# Mutations in a minibinder against a DUF86 domain-containing protein

The target is a DUF86 domain-containing protein from Cyanobacteriota.

Target sequence: MITDRDRQSLVDIINSITLAGEYLQHKSQADFEQDPILQDAIIRRIEIVGEAAARLSETARNEMQAVSWKQIIGMRNIMIHQYDRVDLQLVWDTVTQAFPRLIQSLQPYL

Starting binder, the first reference: SNLTEEEKEERREDLRLRAEALDVQVAALILLLAGQGASEEELRAVEEERERRMREIQRQMAEVNA

Folding the sequences together gives this model.
Amino acid sequence: MITDRDRQSLVDIINSITLAGEYLQHKSQADFEQDPILQDAIIRRIEIVGEAAARLSETARNEMQAVSWKQIIGMRNIMIHQYDRVDLQLVWDTVTQAFPRLIQSLQPYL
Amino acid sequence: SNLTEEEKEERREDLRLRAEALDVQVAALILLLAGQGASEEELRAVEEERERRMREIQRQMAEVNA
């Protein structure tokens, strides 16, 4: 059973994903790769997504098995510990391709 | 270049860490896309890009070792 605390963590994930999409609105991938401030803002959004995912109860993560929570959390760890080795094209693909799909998968649980 | 053995080992470790980060990012992207109905073609495109980037890391590793 997903708790109210779990739902708040899902809201935090959705809010951060939404902001990341807004930051990239009207930007090309080349724009993103040449803008360190924008890169930092996006990486911070991904870190917040992973932190909120880590706060989810084990029960909540098991109920949402279509979402790869372990990999979302692992991605945060790369952003924190190896941010200068982050592949920017993959960050772009994650925010522009995977995050919109993630939002859709989380809506039944809100 | 006249890299010391210490500098070469630092470069090797950096390249290993880049390969690890690449694999973590790709695994997350593939699993998120696959769980949300991405086509086989879309998933294949991500894997092809990983292979391309991994080959570049391997090429740089070979340069350090040469």
């Amino acid at each position: 059973m997903i708790t109210d605390r779990d739902r708040q963590s899902l809201v935090d994930i959705i809010n951060s994903i939404t902001l990341a999409g807004e930051y990239l609105q009207h930007k090309s991938q080349a724009d993103f790769e040449q803008d360190p401030i924008l890169q930092d803002a996006i990486i911070r959004r991904i870190e917040i997504v992973g932190e909120a995912a880590a706060r989810l109860s084990e029960t909540a993560r098991n109920e949402m098995q279509a979402v790869s929570w372990k990999q979302i959390i692992g991605m945060r760890n790369i952003m924190i510990h190896q941010y200068d080795r982050v592949d920017l094209q993959l960050v772009w693909d994650t925010v522009t391709q995977a995050f919109p799909r993630l939002i859709q998968s989380l809506q039944p649980y809100l | 270049s006249n890299l010391t053995e210490e500098e070469k080992e630092e470069r090797r470790e950096d390249l290993r860490l880049r390969a690890e980060a690449l694999d973590v990012q790709v695994a997350a992207l593939i699993l998120l896309l696959a769980g949300q109905g991405a086509s086989e073609e879309e998933l294949r495109a991500v894997e092809e890009e990983r292979e391309r980037r991994m080959r570049e890391i391997q090429r740089q590793m070979a340069e350090v070792n040469a």

All structures and effects on binding described here are computed predictions, not laboratory measurements.

## D to E at position 14 and L to I at position 31

Binder D14 forms a salt bridge with target R85, and binder L31 rests against target S68 and Q71. What happens when they become E and I, respectively?

Prediction: Binding is weaker than for the reference, which stays. The candidate cannot be placed reliably on the target, so its contacts are unknown and neither mutation can be blamed alone.

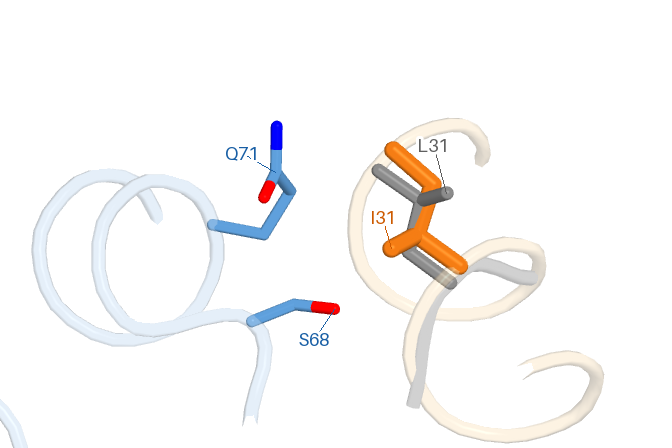
L to I at position 31, with the old side chain in gray, the new one in orange and target S68 and Q71 in blue. Here and below, any dashes link polar atoms that lie close in one sampled model; the description keeps to bonds found in a majority of the models.

## L to Q at position 17

Binder L17, in the first helix, lies against target Q82 and R85. How does Q fare there?

Prediction: The candidate binds more weakly, and its placement is uncertain. Leucine may cover the carbon stretches of these polar target side chains better than glutamine can.

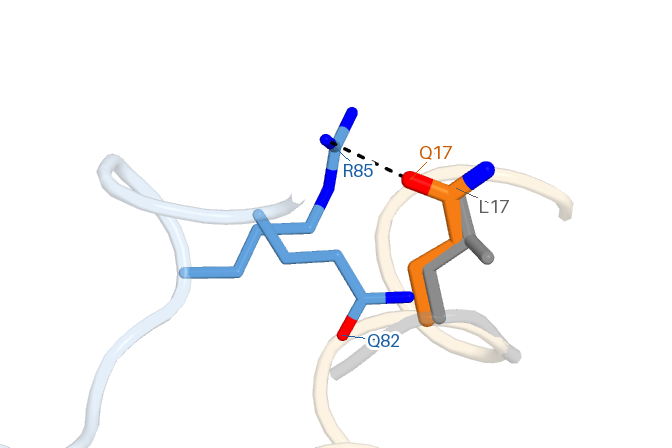
L to Q at position 17, beside target Q82 and R85.

## A to G at position 21

Binder A21 touches target I78. What follows when G takes its place?

Prediction: Binding weakens, and no dependable complex emerges. Glycine removes the methyl group facing I78 and tends to loosen helices; either effect could contribute.

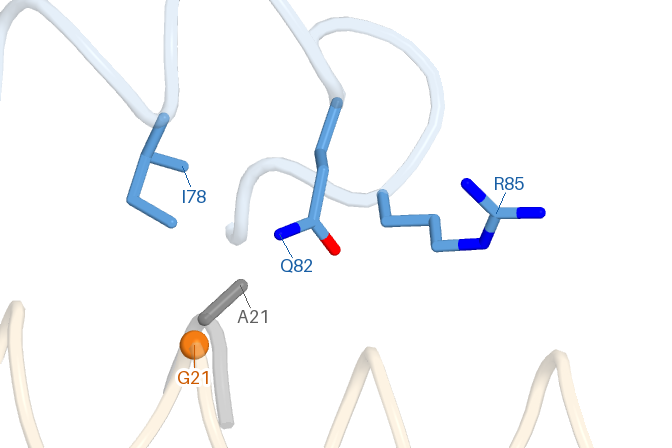
A to G at position 21, laid onto the reference's pose near target I78, Q82 and R85.

## L to H at position 32

Binder L32 sits against target I72 and A98. What does H do here?

Prediction: Weaker binding results, with no trustworthy bound arrangement. A polar ring is probably a poor match for this nonpolar patch.

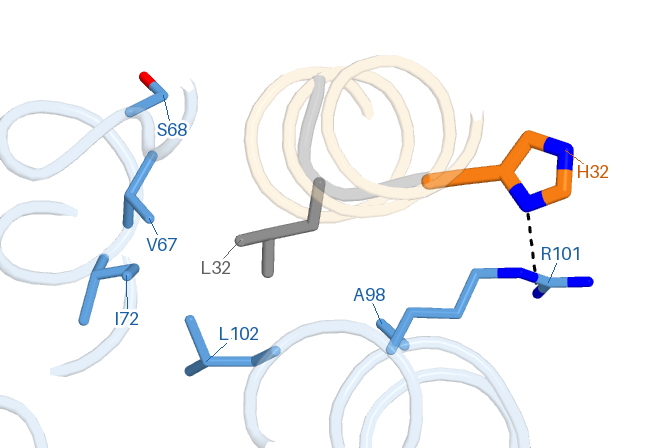
L to H at position 32, with target I72, A98 and their neighbors.

## L to V at position 32

What if binder L32, in contact with target I72 and A98, becomes V instead?

Prediction: This candidate also binds more weakly than the reference and cannot be positioned with confidence. Being nonpolar seems insufficient, as the site probably needs leucine's reach too.

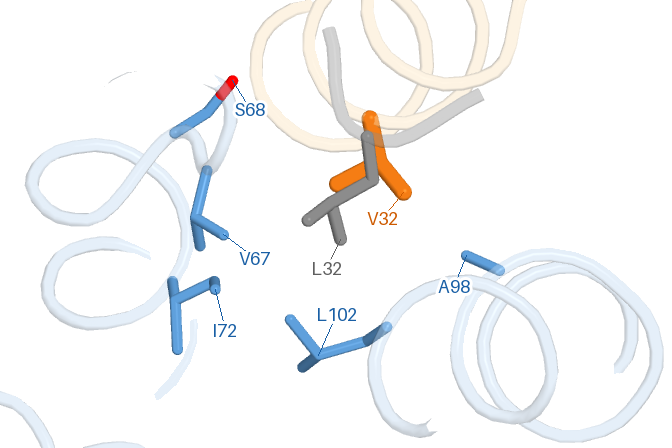
L to V at position 32, near target I72, A98 and L102.

## L to K at position 29 and E to R at position 42

Binder L29 leans on target D93, while binder E42, in the second helix, makes a salt bridge with target R101. What comes of K at 29 together with R at 42?

Prediction: The pair weakens binding and leaves the geometry unresolved. Repulsion between binder R42 and target R101 is plausible, as is lost packing at position 29, but their effects cannot be separated.

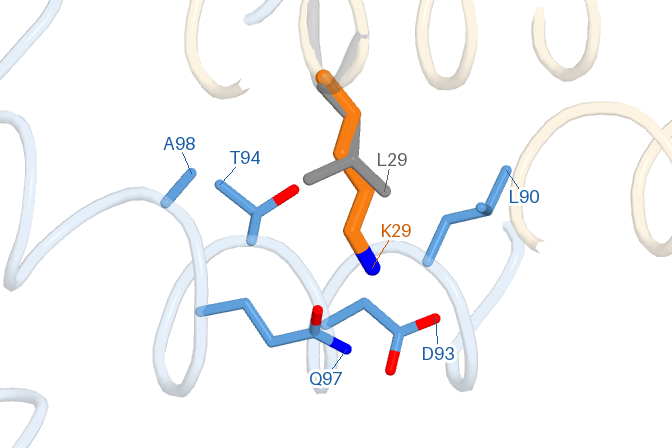
L to K at position 29, laid onto the reference's pose near target L90, D93, T94 and Q97.

## E to H at position 49

Binder E49, in the second helix, touches target Q89. How does H compare?

Prediction: Binding is much stronger, and this candidate becomes the reference. H49 hydrogen-bonds to target D87 and nestles against D87, Q89 and L90. Replacing a negative charge near D87 with a hydrogen-bonding ring probably explains the gain. It comes even though binder R53 keeps only its salt bridge to target D87, and binder R18 now sits close to the like charge of target R85.

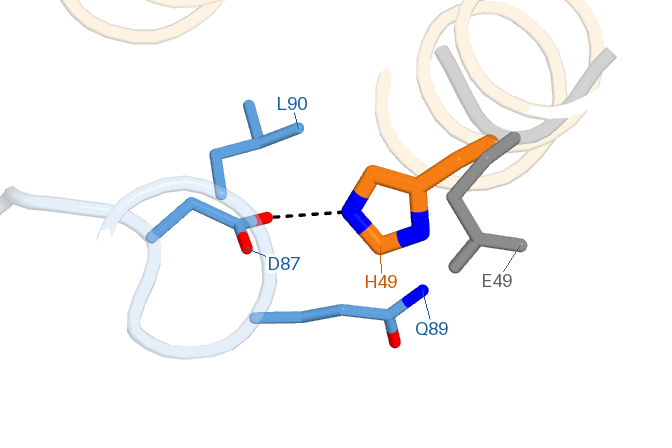
E to H at position 49, with target D87, Q89 and L90.

## L to A at position 32

With H49 in place, binder L32 still meets target I72 and A98. What is the effect of A at 32?

Prediction: Binding becomes far weaker. Alanine only grazes target S68, A98 and R101. Together with the H and V candidates, this suggests that the site needs both bulk and nonpolar character.

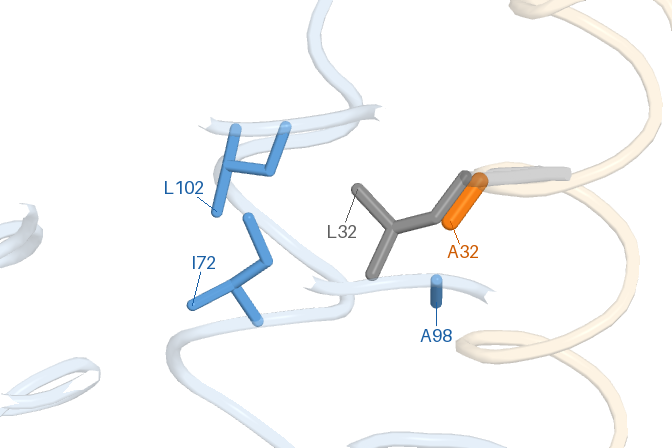
L to A at position 32, facing target I72, A98 and L102.

## V to F at position 24 and R to Y at position 53

Binder V24 contacts target I78, and binder R53 pairs its charge with target D87. How does a candidate with F24 and Y53 perform?

Prediction: It binds far more weakly than the reference. F24 lies against target G74 and I78, Y53 touches D87 without a salt bridge, and binder L31 loses contact with target S68. Crowding at 24, the missing charge pair or both may be responsible.

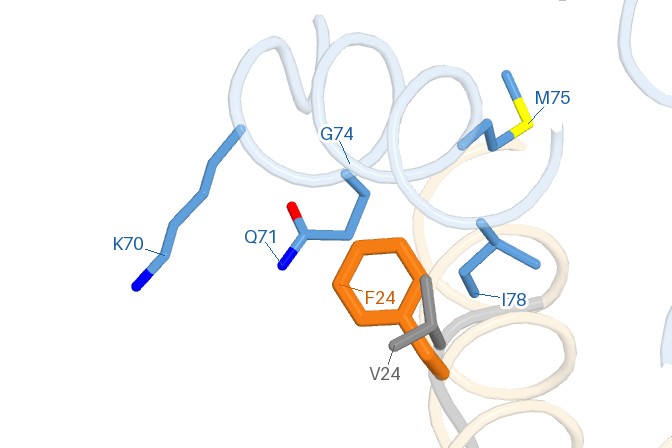
V to F at position 24, near target Q71, G74, M75 and I78.

## Q to M at position 25

Binder Q25 touches target V86, D87 and L90 and hydrogen-bonds to the backbone of D87. What changes with M?

Prediction: Stronger binding makes this the new reference, carrying M25 and H49. Methionine gives up the hydrogen bond and settles among target M75, M79, V86, L90 and V91. Its flexible, nonpolar side chain likely suits this hydrophobic cluster better than an amide does.

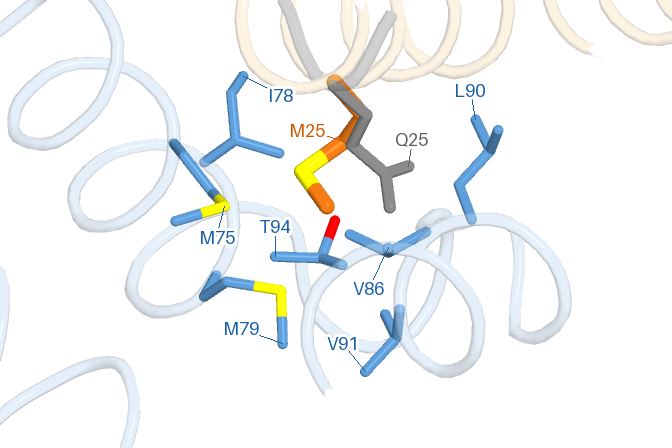
Q to M at position 25, among target residues including M75, M79, V86, L90 and V91.

## L to E at position 22

Binder L22 makes only glancing contact with target D87 and L90. Does a mutation to E matter?

Prediction: Binding is much weaker. E22 brings a negative charge close to target D87, so repulsion is the likely cause, even from a position that previously made little contact.

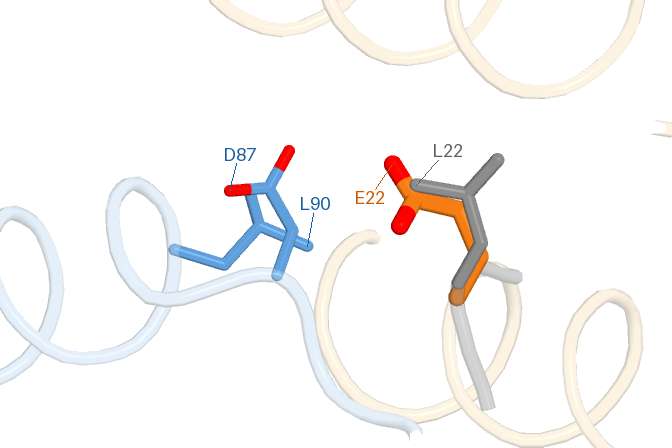
L to E at position 22, beside target D87 and L90.

## A to D at position 27

Binder A27 just brushes target Q71. What happens with D in its place?

Prediction: Binding is essentially unchanged, and the mutation is not carried forward. D27 likewise only skims Q71, while binder E20 gains a hydrogen bond to target Q82. Position 27 seems peripheral enough to tolerate the charge.

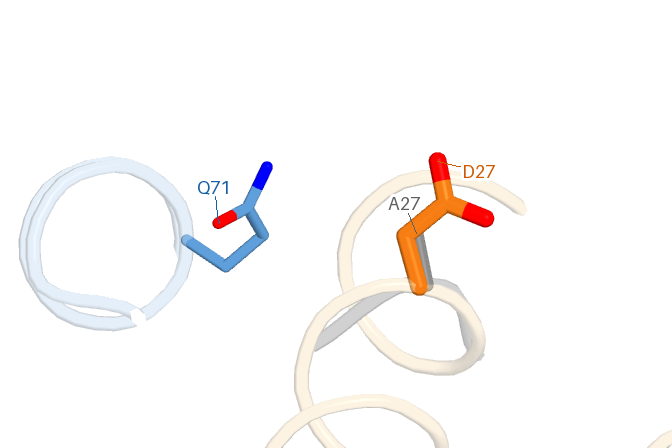
A to D at position 27, next to target Q71.

## V to L at position 24

In the current reference, binder V24 rests on target G74 and I78. How does L fare?

Prediction: The mutation weakens binding. L24 keeps the I78 contact but not G74. Binder L17 loses target Q82 and binder A21 loses target I78, although binder L32 gains target M75 and binder Q36 hydrogen-bonds to the backbone of target A66. The longer side chain may lift part of the helix away.

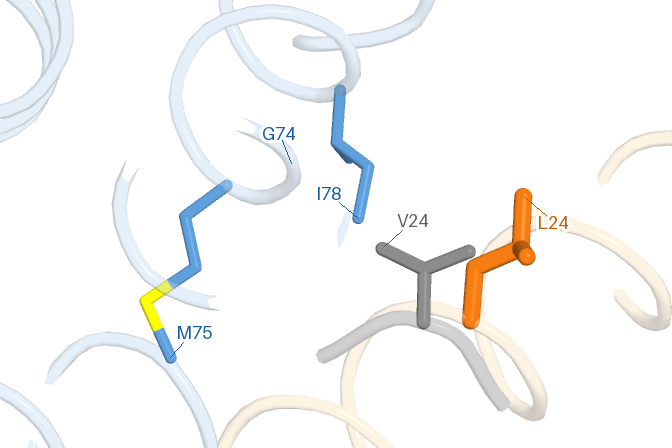
V to L at position 24, with target G74, M75 and I78.

## V to W at position 24

And if binder V24, against target G74 and I78, becomes W?

Prediction: Far weaker binding follows. W24 contacts target Q71 and I78, and binder M25 loses touch with target V86. The candidates with L, W and F all fit the idea that space here is limited, though F comes with a second mutation.

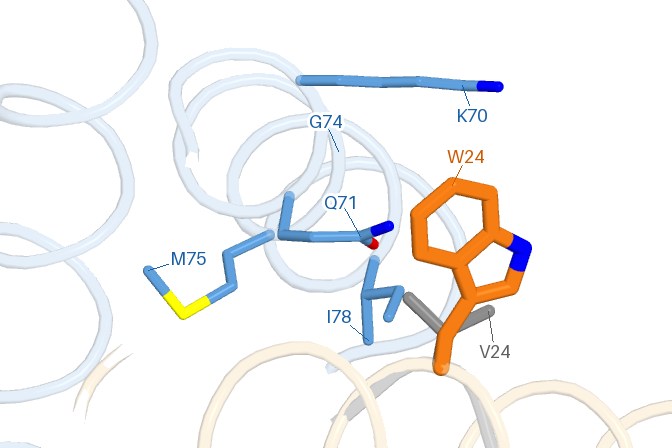
V to W at position 24, near target Q71, G74, M75 and I78.

## R to E at position 18

Binder R18 lies along target R85, with their positive charges close together. What does reversing the binder's charge with E do?

Prediction: The candidate binds much more weakly. E18 hardly reaches R85 and forms no salt bridge. Contact from arginine's long side chain may outweigh the repulsion, though the contacts do not fully explain so large a loss.

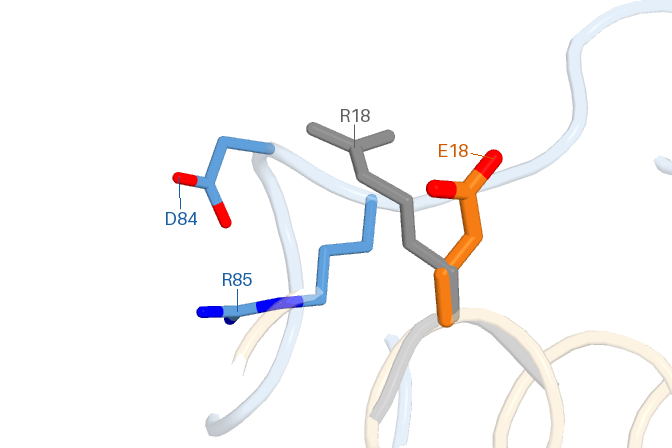
R to E at position 18, beside target D84 and R85.

## V to A at position 26 and L to A at position 31

Binder V26 contacts target L90, and binder L31 contacts target S68 and Q71. What results when both become A?

Prediction: Binding is stronger, and both mutations join the reference. A26 retains only faint contact with L90, while A31 still rests against Q71. Binder L22 now lies against target D87, and binder M25 loses target V86. Smaller, helix-favoring residues may help the helix settle, but the contacts offer no clear explanation and neither mutation can be credited alone.

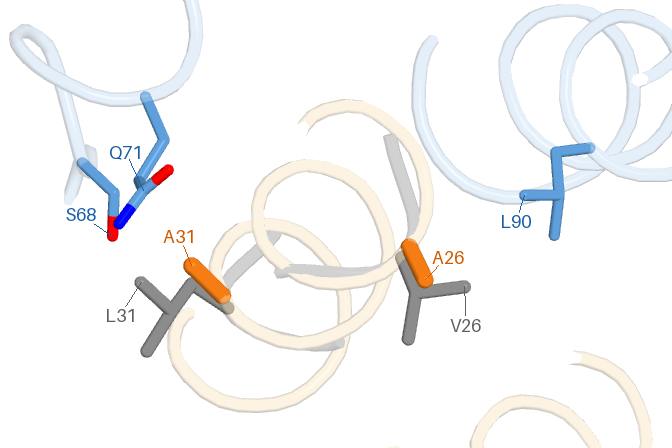
V to A at position 26 and L to A at position 31, with target S68, Q71 and L90.

## Which design ranks highest?

The best design carries Q to M at position 25, V to A at position 26, L to A at position 31 and E to H at position 49. Its predicted binding is far stronger than that of the starting binder, and its interface is modelled with confidence.

Final sequence: SNLTEEEKEERREDLRLRAEALDVMAAALIALLAGQGASEEELRAVEEHRERRMREIQRQMAEVNA

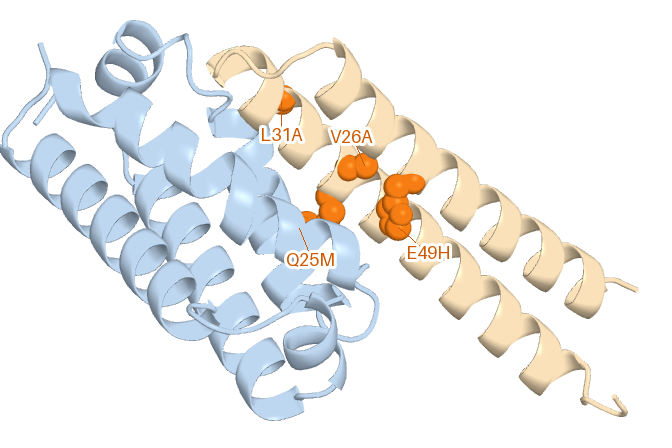
The whole final complex, with the target in pale blue, the binder in pale orange and the side chains that differ from the start as orange spheres.

## What does this target want from a binder?

The predictions favor a nonpolar face on the binder's first helix. Methionine at 25 reaches target M75, I78, M79 and L90, leucine at 32 covers target I72 and A98, and leucine at 17 lies along target Q82 and R85. Beside target I78, compact binder A21 and V24 are favored, and alanines at 26 and 31 do well as a pair.

Around that face, the predictions favor histidine at 49 to hydrogen-bond with target D87, and arginine at 18 against target R85. The best design also keeps salt bridges from binder D14, E42 and R53 to target R85, R101 and D87, respectively, although none of these binder residues is mutated alone.

The predictions argue against larger side chains at 24, shorter or polar ones at 32, glycine at 21, glutamine at 17 and glutamate at 18. They also disfavor negative charge at binder positions 22 and 49, close to target D87.